The starting design was a nanobody directed against a helix-turn-helix transcriptional regulator from Paenibacillus. Both chains are numbered sequentially as shown, without antibody numbering.

Target: MNTEYDEQPVPMTTMDQVIHSFADHYQLTKRESEIMNLMVVYGYSNKELASHCMISEKTVKNHIEKIRNKVGAGSTRKLLSSFIVHQFTAQ

Starting design: EVQLVESGGGLVQAGGSLRLSCAASGSDSDFWFVGWYRQAPGKQRVVVASILDPDNILYSNSVKGRFTISRDNAKNTVYLQMNSLKPEDTAVYYCWLWTDSGRQYWGQGTQVTVSS

Predicted complex (target, then binder):
């Protein structure tokens, strides 16, 4: 048994609404919204995103860069901060 | 590799207090974001409180005024002081952080049960 967390993403219906409003606000594509959701809501790493989406880590990073550009976030830190602020305002 | 260990949960009477801790250990423990999330049985995981940077602390409306998030950088530990607890606060509480290298980590969760 590996020591990795045996943790499945839980259904996050309210978070789905937050992701939906975030994606609408920044005009994210469906793929970008999926990446954003898995990354910030379900806590997937780039490696887990790559595995889950059946794409390379390079492609994951490219998607994240496109999301950052649409949000106007100069870093991944600023992107995550923007989503977290949106979470609190959408509650 | 970083591991997060939440502690401080338990059973408490309504109106009581608990202090949750989230200790980060490992080789990449220089982090910039800390959040506390909670998940009640059969419900979705929702944000409770976060520190985005030293001057930007956010609370959900349901806990504002009752909960206080803080961090101790020397101990690589973050805290959630929960006062005036209500049965509605019953949940598994998770800490979540992002390191400066862009990695993110979730803790295993700690149960908080508030009885009426």
């Amino acid at each position: 048994m590996n020591t990795e967390y045996d943790e499945q993403p839980v259904p996050m219906t309210t978070m789905d609404q937050v992701i939906h409003s975030f994606a609408d606000h920044y005009q994210l594509t469906k793929r970008e919204s999926e990446i954003m959701n898995l990354m910030v809501v379900y806590g997937y790493s780039n490696k887990e995103l790559a595995s889950h989406c059946m794409i390379s880590e390079k492609t994951v990073k490219n998607h994240i860069e496109k999301i950052r550009n649409k949000v106007g976030a100069g870093s991944t830190r600023k992107l995550l901060s923007s989503f977290i602020v949106h979470q609190f305002t959408a509650q | 590799e970083v591991q997060l260990v939440e502690s401080g949960g338990g059973l408490v009477q309504a109106g009581g207090s608990l202090r949750l801790s989230c200790a980060a250990s490992g080789s990449d423990s220089d982090f910039w974001f800390v959040g506390w999330y909670r998940q009640a049985p059969g419900k979705q995981r929702v944000v409770v409180a976060s520190i985005l940077d030293p001057d930007n602390i956010l609370y959900s409306n349901s806990v504002k005024g009752r909960f206080t998030i803080s961090r101790d950088n020397a101990k690589n530990t973050v805290y959630l002081q929960m006062n005036s607890l209500k049965p509605e606060d019953t949940a598994v509480y998770y800490c979540w952080l992002w390191t400066d290298s862009g990695r993110q980590y979730w803790g295993q969760g700690t149960q908080v049960t508030v009885s009426s």

The binder lay across the target's helical segment from T76 to F88. In CDR1, W32 met target R77 and F33 met I84, while S50, L52 and L58 of CDR2 covered S81, I84, V85 and F88. In CDR3, W96 and W98 rested on target M39, V40, T76 and L80, D100 formed a salt bridge with R77, and Q104 hydrogen-bonded to the backbone of M39 and Y44. Framework residues reached target V10, M12 to T14, Q87 and F88.

All structures and binding outcomes here were computed, not measured. Each variant carried one binder substitution on the running best, and replaced it only if predicted to bind better.

## D100 to tyrosine

Swapped into the starting design, D100→Y was predicted to impair binding severely. The aspartate had paired with target R77, which a neutral, bulky ring cannot do in the same way. No reliable pose emerged, so charge and size could not be separated as causes.

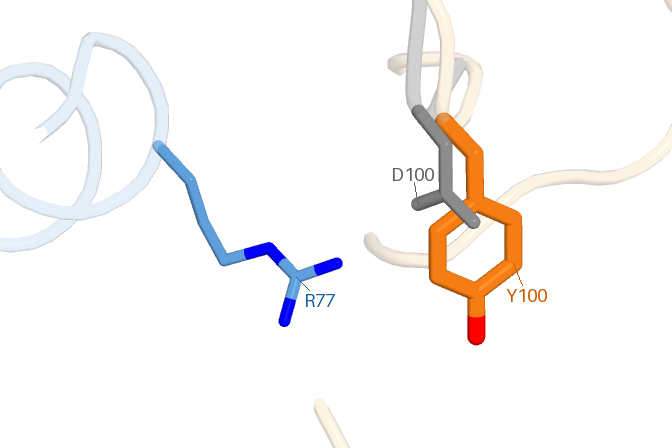
D100→Y laid onto the earlier pose near target R77, with the old side chain gray, the new one orange and target residues blue. Each close-up shows one of several predicted models, with close polar atoms joined by dashes; the discussion ignores those that don't recur across predictions.

## G102 to proline

In this binder, G102→P greatly boosted predicted binding, and it was carried forward. The glycine had made no lasting contact, whereas proline lay against target L80. The pose shifted, bringing binder F33 onto R77 and L80 and giving W32 a backbone hydrogen bond with R77. Proline probably both supplied nonpolar surface and stiffened CDR3.

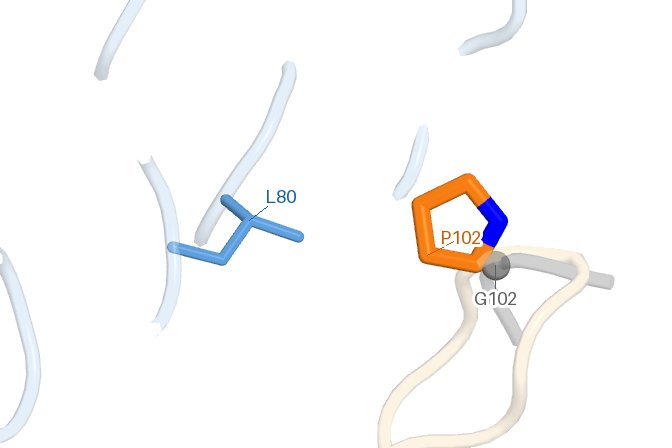
G102→P beside target L80, with the old binder laid onto the new pose.

## D53 to glutamate

The next variant, D53→E, was computed to be about neutral for binding and was not kept. In the running best, this CDR2 aspartate formed a salt bridge with target R77. The longer glutamate only grazed R77, suggesting that the bridge contributed little.

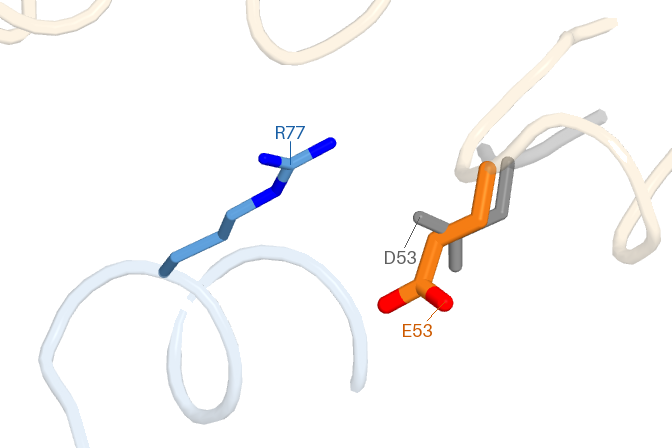
D53→E beside target R77.

## Q104 to lysine

The Q104→K variant's modelled grip was tighter than before, making it the running best. Like glutamine, lysine hydrogen-bonded to the backbone of target V40, but it added packing and a backbone-to-backbone hydrogen bond with G43. Binder R103 also settled on G43, and Q44 and R45 gained contacts with T14, although Y37 lost Q87. Closer seating against the G43 loop may explain the gain.

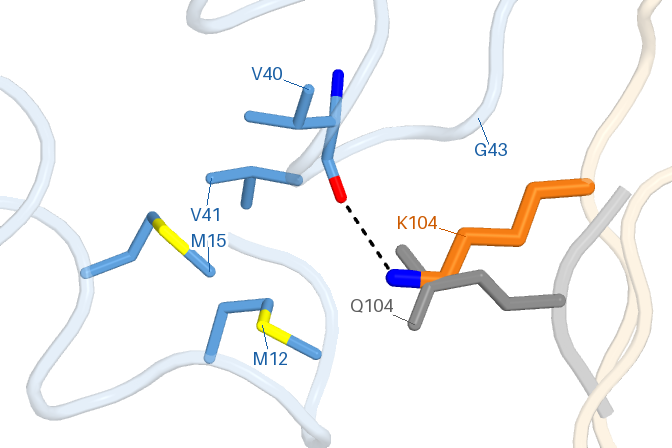
Q104→K near target V40, V41 and G43.

## R103 to leucine

Predicted binding after R103→L was worse than that of the running best. Arginine had lain along target G43, Y44, S45 and E48, with a hydrogen bond to the G43 backbone and a salt bridge to E48. Leucine, whose side chain can form neither, touched only S45, and binder K104 also lost hold of G43.

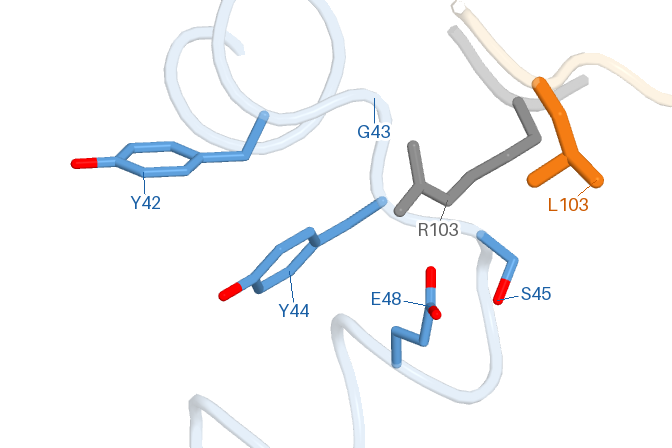
R103→L beside target G43, Y44, S45 and E48.

## W98 to isoleucine

Introduced into the running best, W98→I sharply impaired predicted binding. The tryptophan had spanned target V40, L80 and I84, a hydrophobic patch joining two helices. The variant had no dependable pose, plausibly because isoleucine was too small to cover that patch.

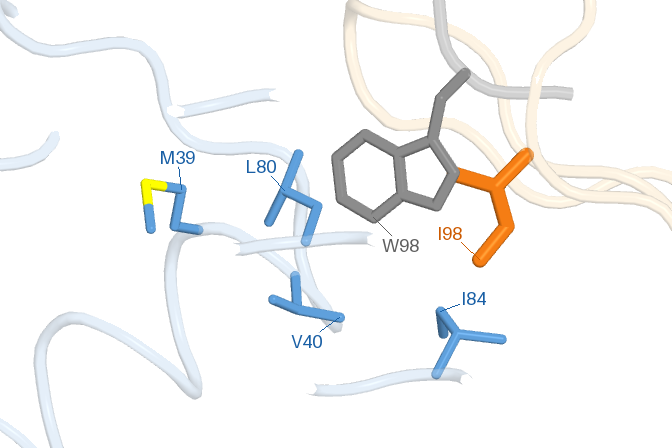
W98→I near target M39, V40, L80 and I84.

## L52 to methionine

L52→M greatly reduced computed binding. Methionine kept leucine's contact with target I84 and added S81, but binder F33 lost R77, L80 and S81. The longer chain may have displaced F33, and a regained salt bridge between binder D100 and R77 did not compensate.

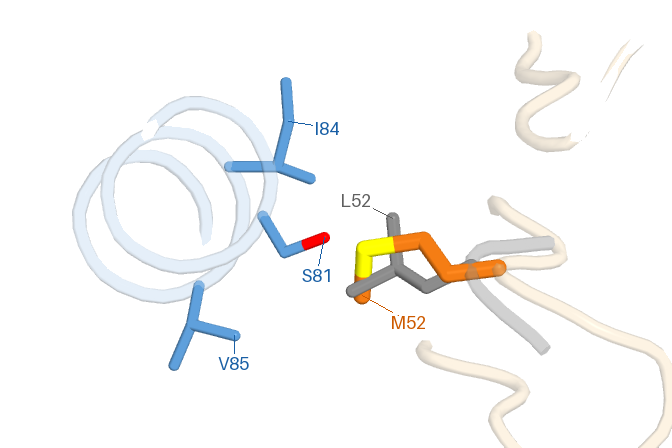
L52→M beside target S81, I84 and V85.

## S29 to leucine

The substitution S29→L was predicted to stabilize binding, and it joined the running best. Neither residue at this CDR1 position made steady contact with the target, so the contacts did not explain the gain.

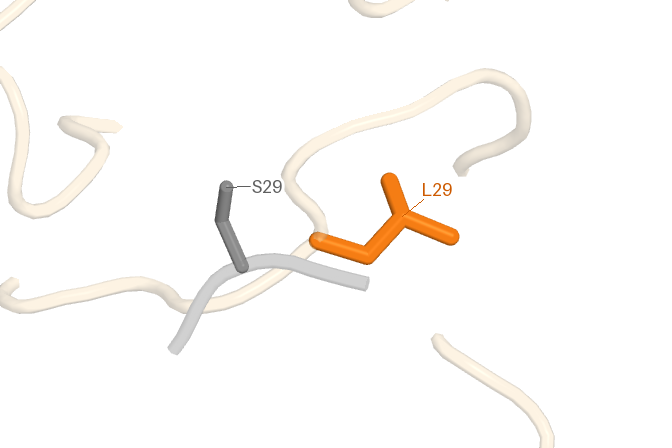
S29→L, with no target residue close enough to be drawn.

## L58 to asparagine

With L58→N, the modelled grip was far looser than before. Leucine had rested on target V85 and F88, while asparagine kept only F88. Binder W32 also lost T76, and F33 lost R77 and L80. A polar amide was probably a poor match for this hydrophobic end of the helix.

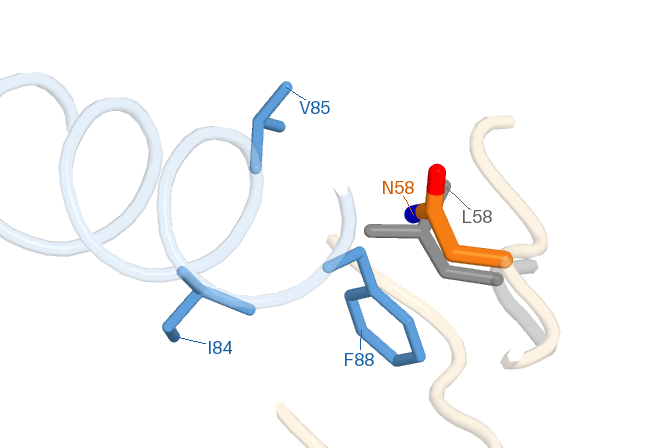
L58→N beside target I84, V85 and F88.

## P102 to glycine

After the reversion P102→G, predicted binding fell far below that of the running best. Proline's contacts with target T76 and L80 vanished, the pose shifted, and binder F33 left R77 and L80. The D100 salt bridge with R77 returned, but the result again pointed to proline as a support for the better pose.

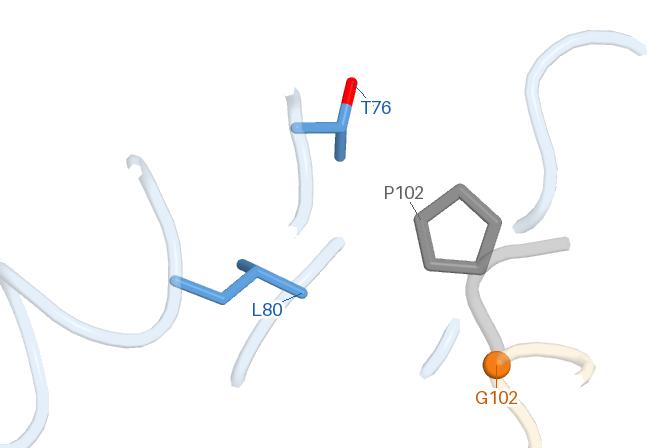
P102→G beside target T76 and L80.

## L58 to tryptophan

Placed in the running best, L58→W was expected to impair binding severely. No credible pose replaced the one in which leucine met target V85 and F88. Taken with the asparagine variant, this suggested that the site required moderate size as well as hydrophobicity.

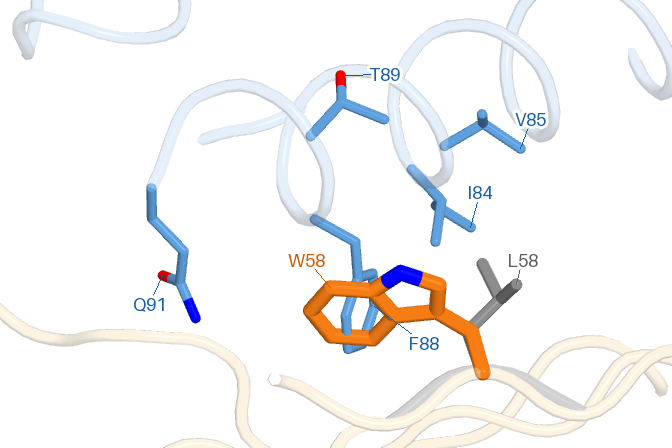
L58→W laid onto the earlier pose near target I84, V85 and F88.

## Y59 to lysine

In this binder, Y59→K reduced predicted binding drastically and left no trustworthy pose. The tyrosine had only brushed target F88, too little contact to explain the loss. A charge here may have disturbed the binder's own structure around CDR2.

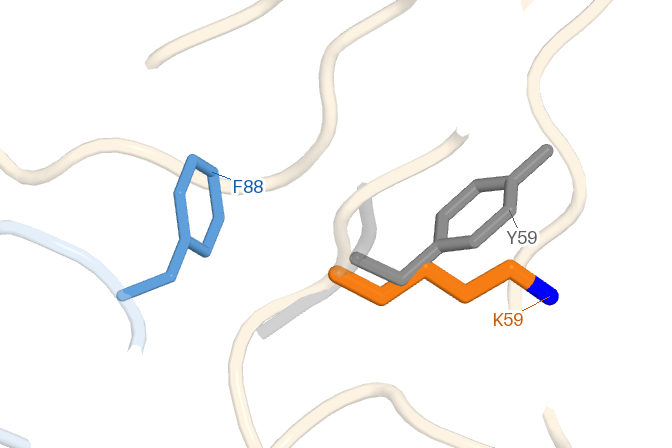
Y59→K near target F88.

## R103 to tyrosine

R103→Y was computed to be strongly destabilizing for binding. Tyrosine gave up arginine's contacts with the G43 loop and E48, instead touching target M39, N46, T76 and L80 and hydrogen-bonding to N46. Binder P102 lost T76 and L80, and K104 lost its backbone bond to G43. The ring appeared to gain its contacts at proline's expense.

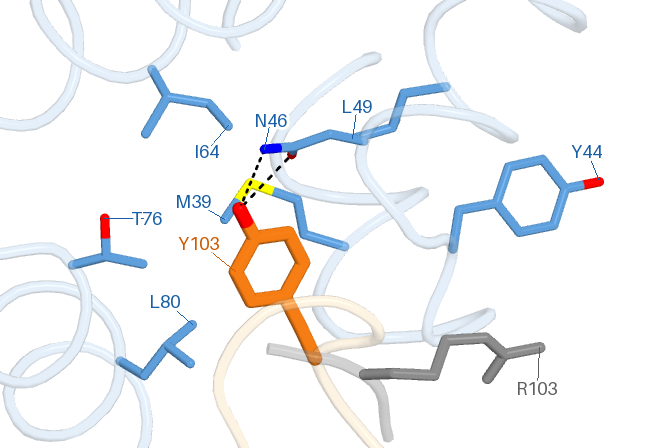
R103→Y among target M39, Y44, N46, T76 and L80.

## Y105 to methionine

The Y105→M variant's predicted hold was much looser than before. Neither residue steadily touched the target, yet the pose shifted and binder R103 lost G43 and Y44. The tyrosine may have supported the shape of CDR3 from within the binder.

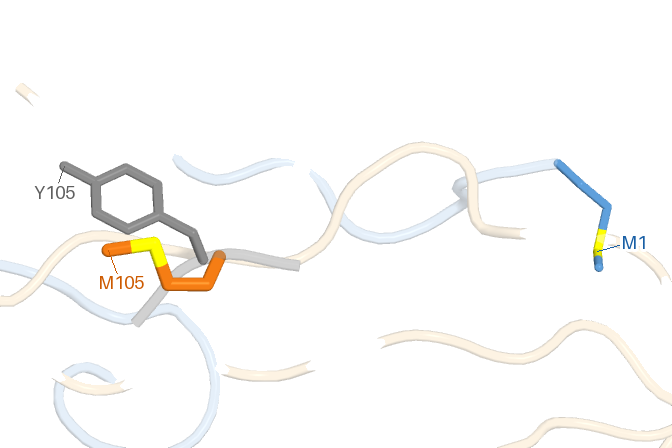
Y105→M with target M1.

## K104 to asparagine

Modelled binding after K104→N was far worse than that of the running best. Asparagine hydrogen-bonded to the backbone of target V40 and G43, but lacked lysine's packing and backbone-to-backbone bond at G43. Binder W32 and P102 lost T76, and W98 lost I84. As with glutamine, an amide seemed to seat the loop less well than lysine.

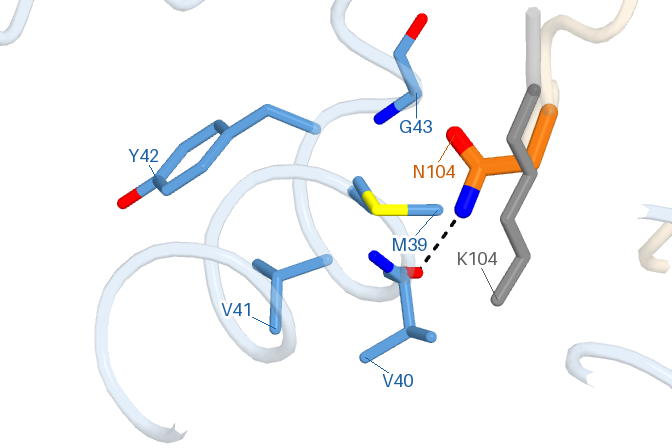
K104→N beside target V40 and G43.

## Y59 to leucine

Swapped into the running best, Y59→L left predicted binding essentially unaltered and was not kept. Leucine, like tyrosine, made only a glancing contact with target F88, and binder W32 lost L80. Set against the lysine variant, this suggested that an uncharged, hydrophobic side chain mattered more than the ring.

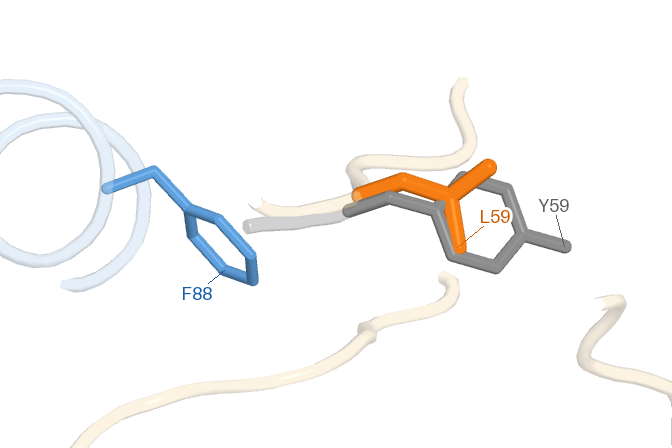
Y59→L near target F88.

## W32 to alanine

W32→A reduced computed binding steeply. The tryptophan had covered target T76, R77 and L80, whereas alanine made no persistent contact. Binder R103 also lost its packing on G43, Y44 and S45, suggesting that the large ring steadied the wider interface.

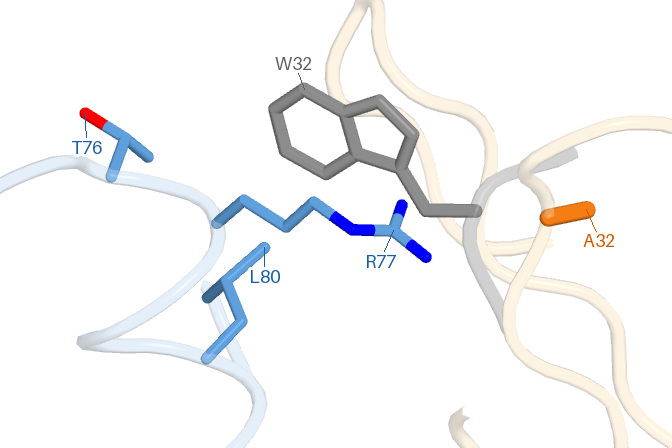
W32→A beside target T76, R77 and L80.

## The final design and the target's preferences

The best design overall carried S29→L/G102→P/Q104→K. It was predicted to bind far better than the start, with a confidently modelled interface.

Final design: EVQLVESGGGLVQAGGSLRLSCAASGSDLDFWFVGWYRQAPGKQRVVVASILDPDNILYSNSVKGRFTISRDNAKNTVYLQMNSLKPEDTAVYYCWLWTDSPRKYWGQGTQVTVSS

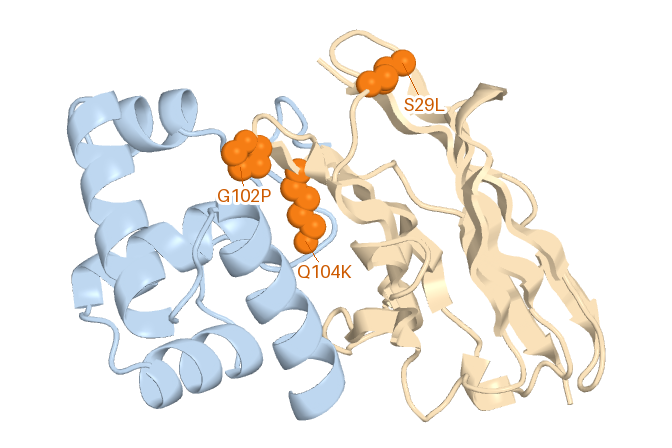
The final complex, with the target pale blue, the binder pale orange and the side chains that differ from the start as orange spheres.

The predictions favored close nonpolar packing along the target's T76 to F88 segment and V40. Tryptophans at binder positions 32 and 98 covered much of this surface, alongside F33, with proline at 102 against T76 and L80. Leucines suited positions 52 and 58, facing I84, V85 and F88. At the target's G43 loop, the preference was for long basic side chains, with binder R103 reaching E48 and K104 engaging V40 and G43. Away from close contact, the predictions favored leucine at 29, tyrosine at 105, and tyrosine or leucine at 59.

They disfavored shrinking either tryptophan, restoring glycine at 102, lengthening L52, making position 58 polar or bulky, charging position 59, and replacing the basic pair with the neutral residues tried. Tyrosine at 100 was also disfavored in the starting design. A salt bridge to target R77 did not rescue variants that had lost nonpolar packing, and new contacts were no advantage when neighbouring residues lost theirs.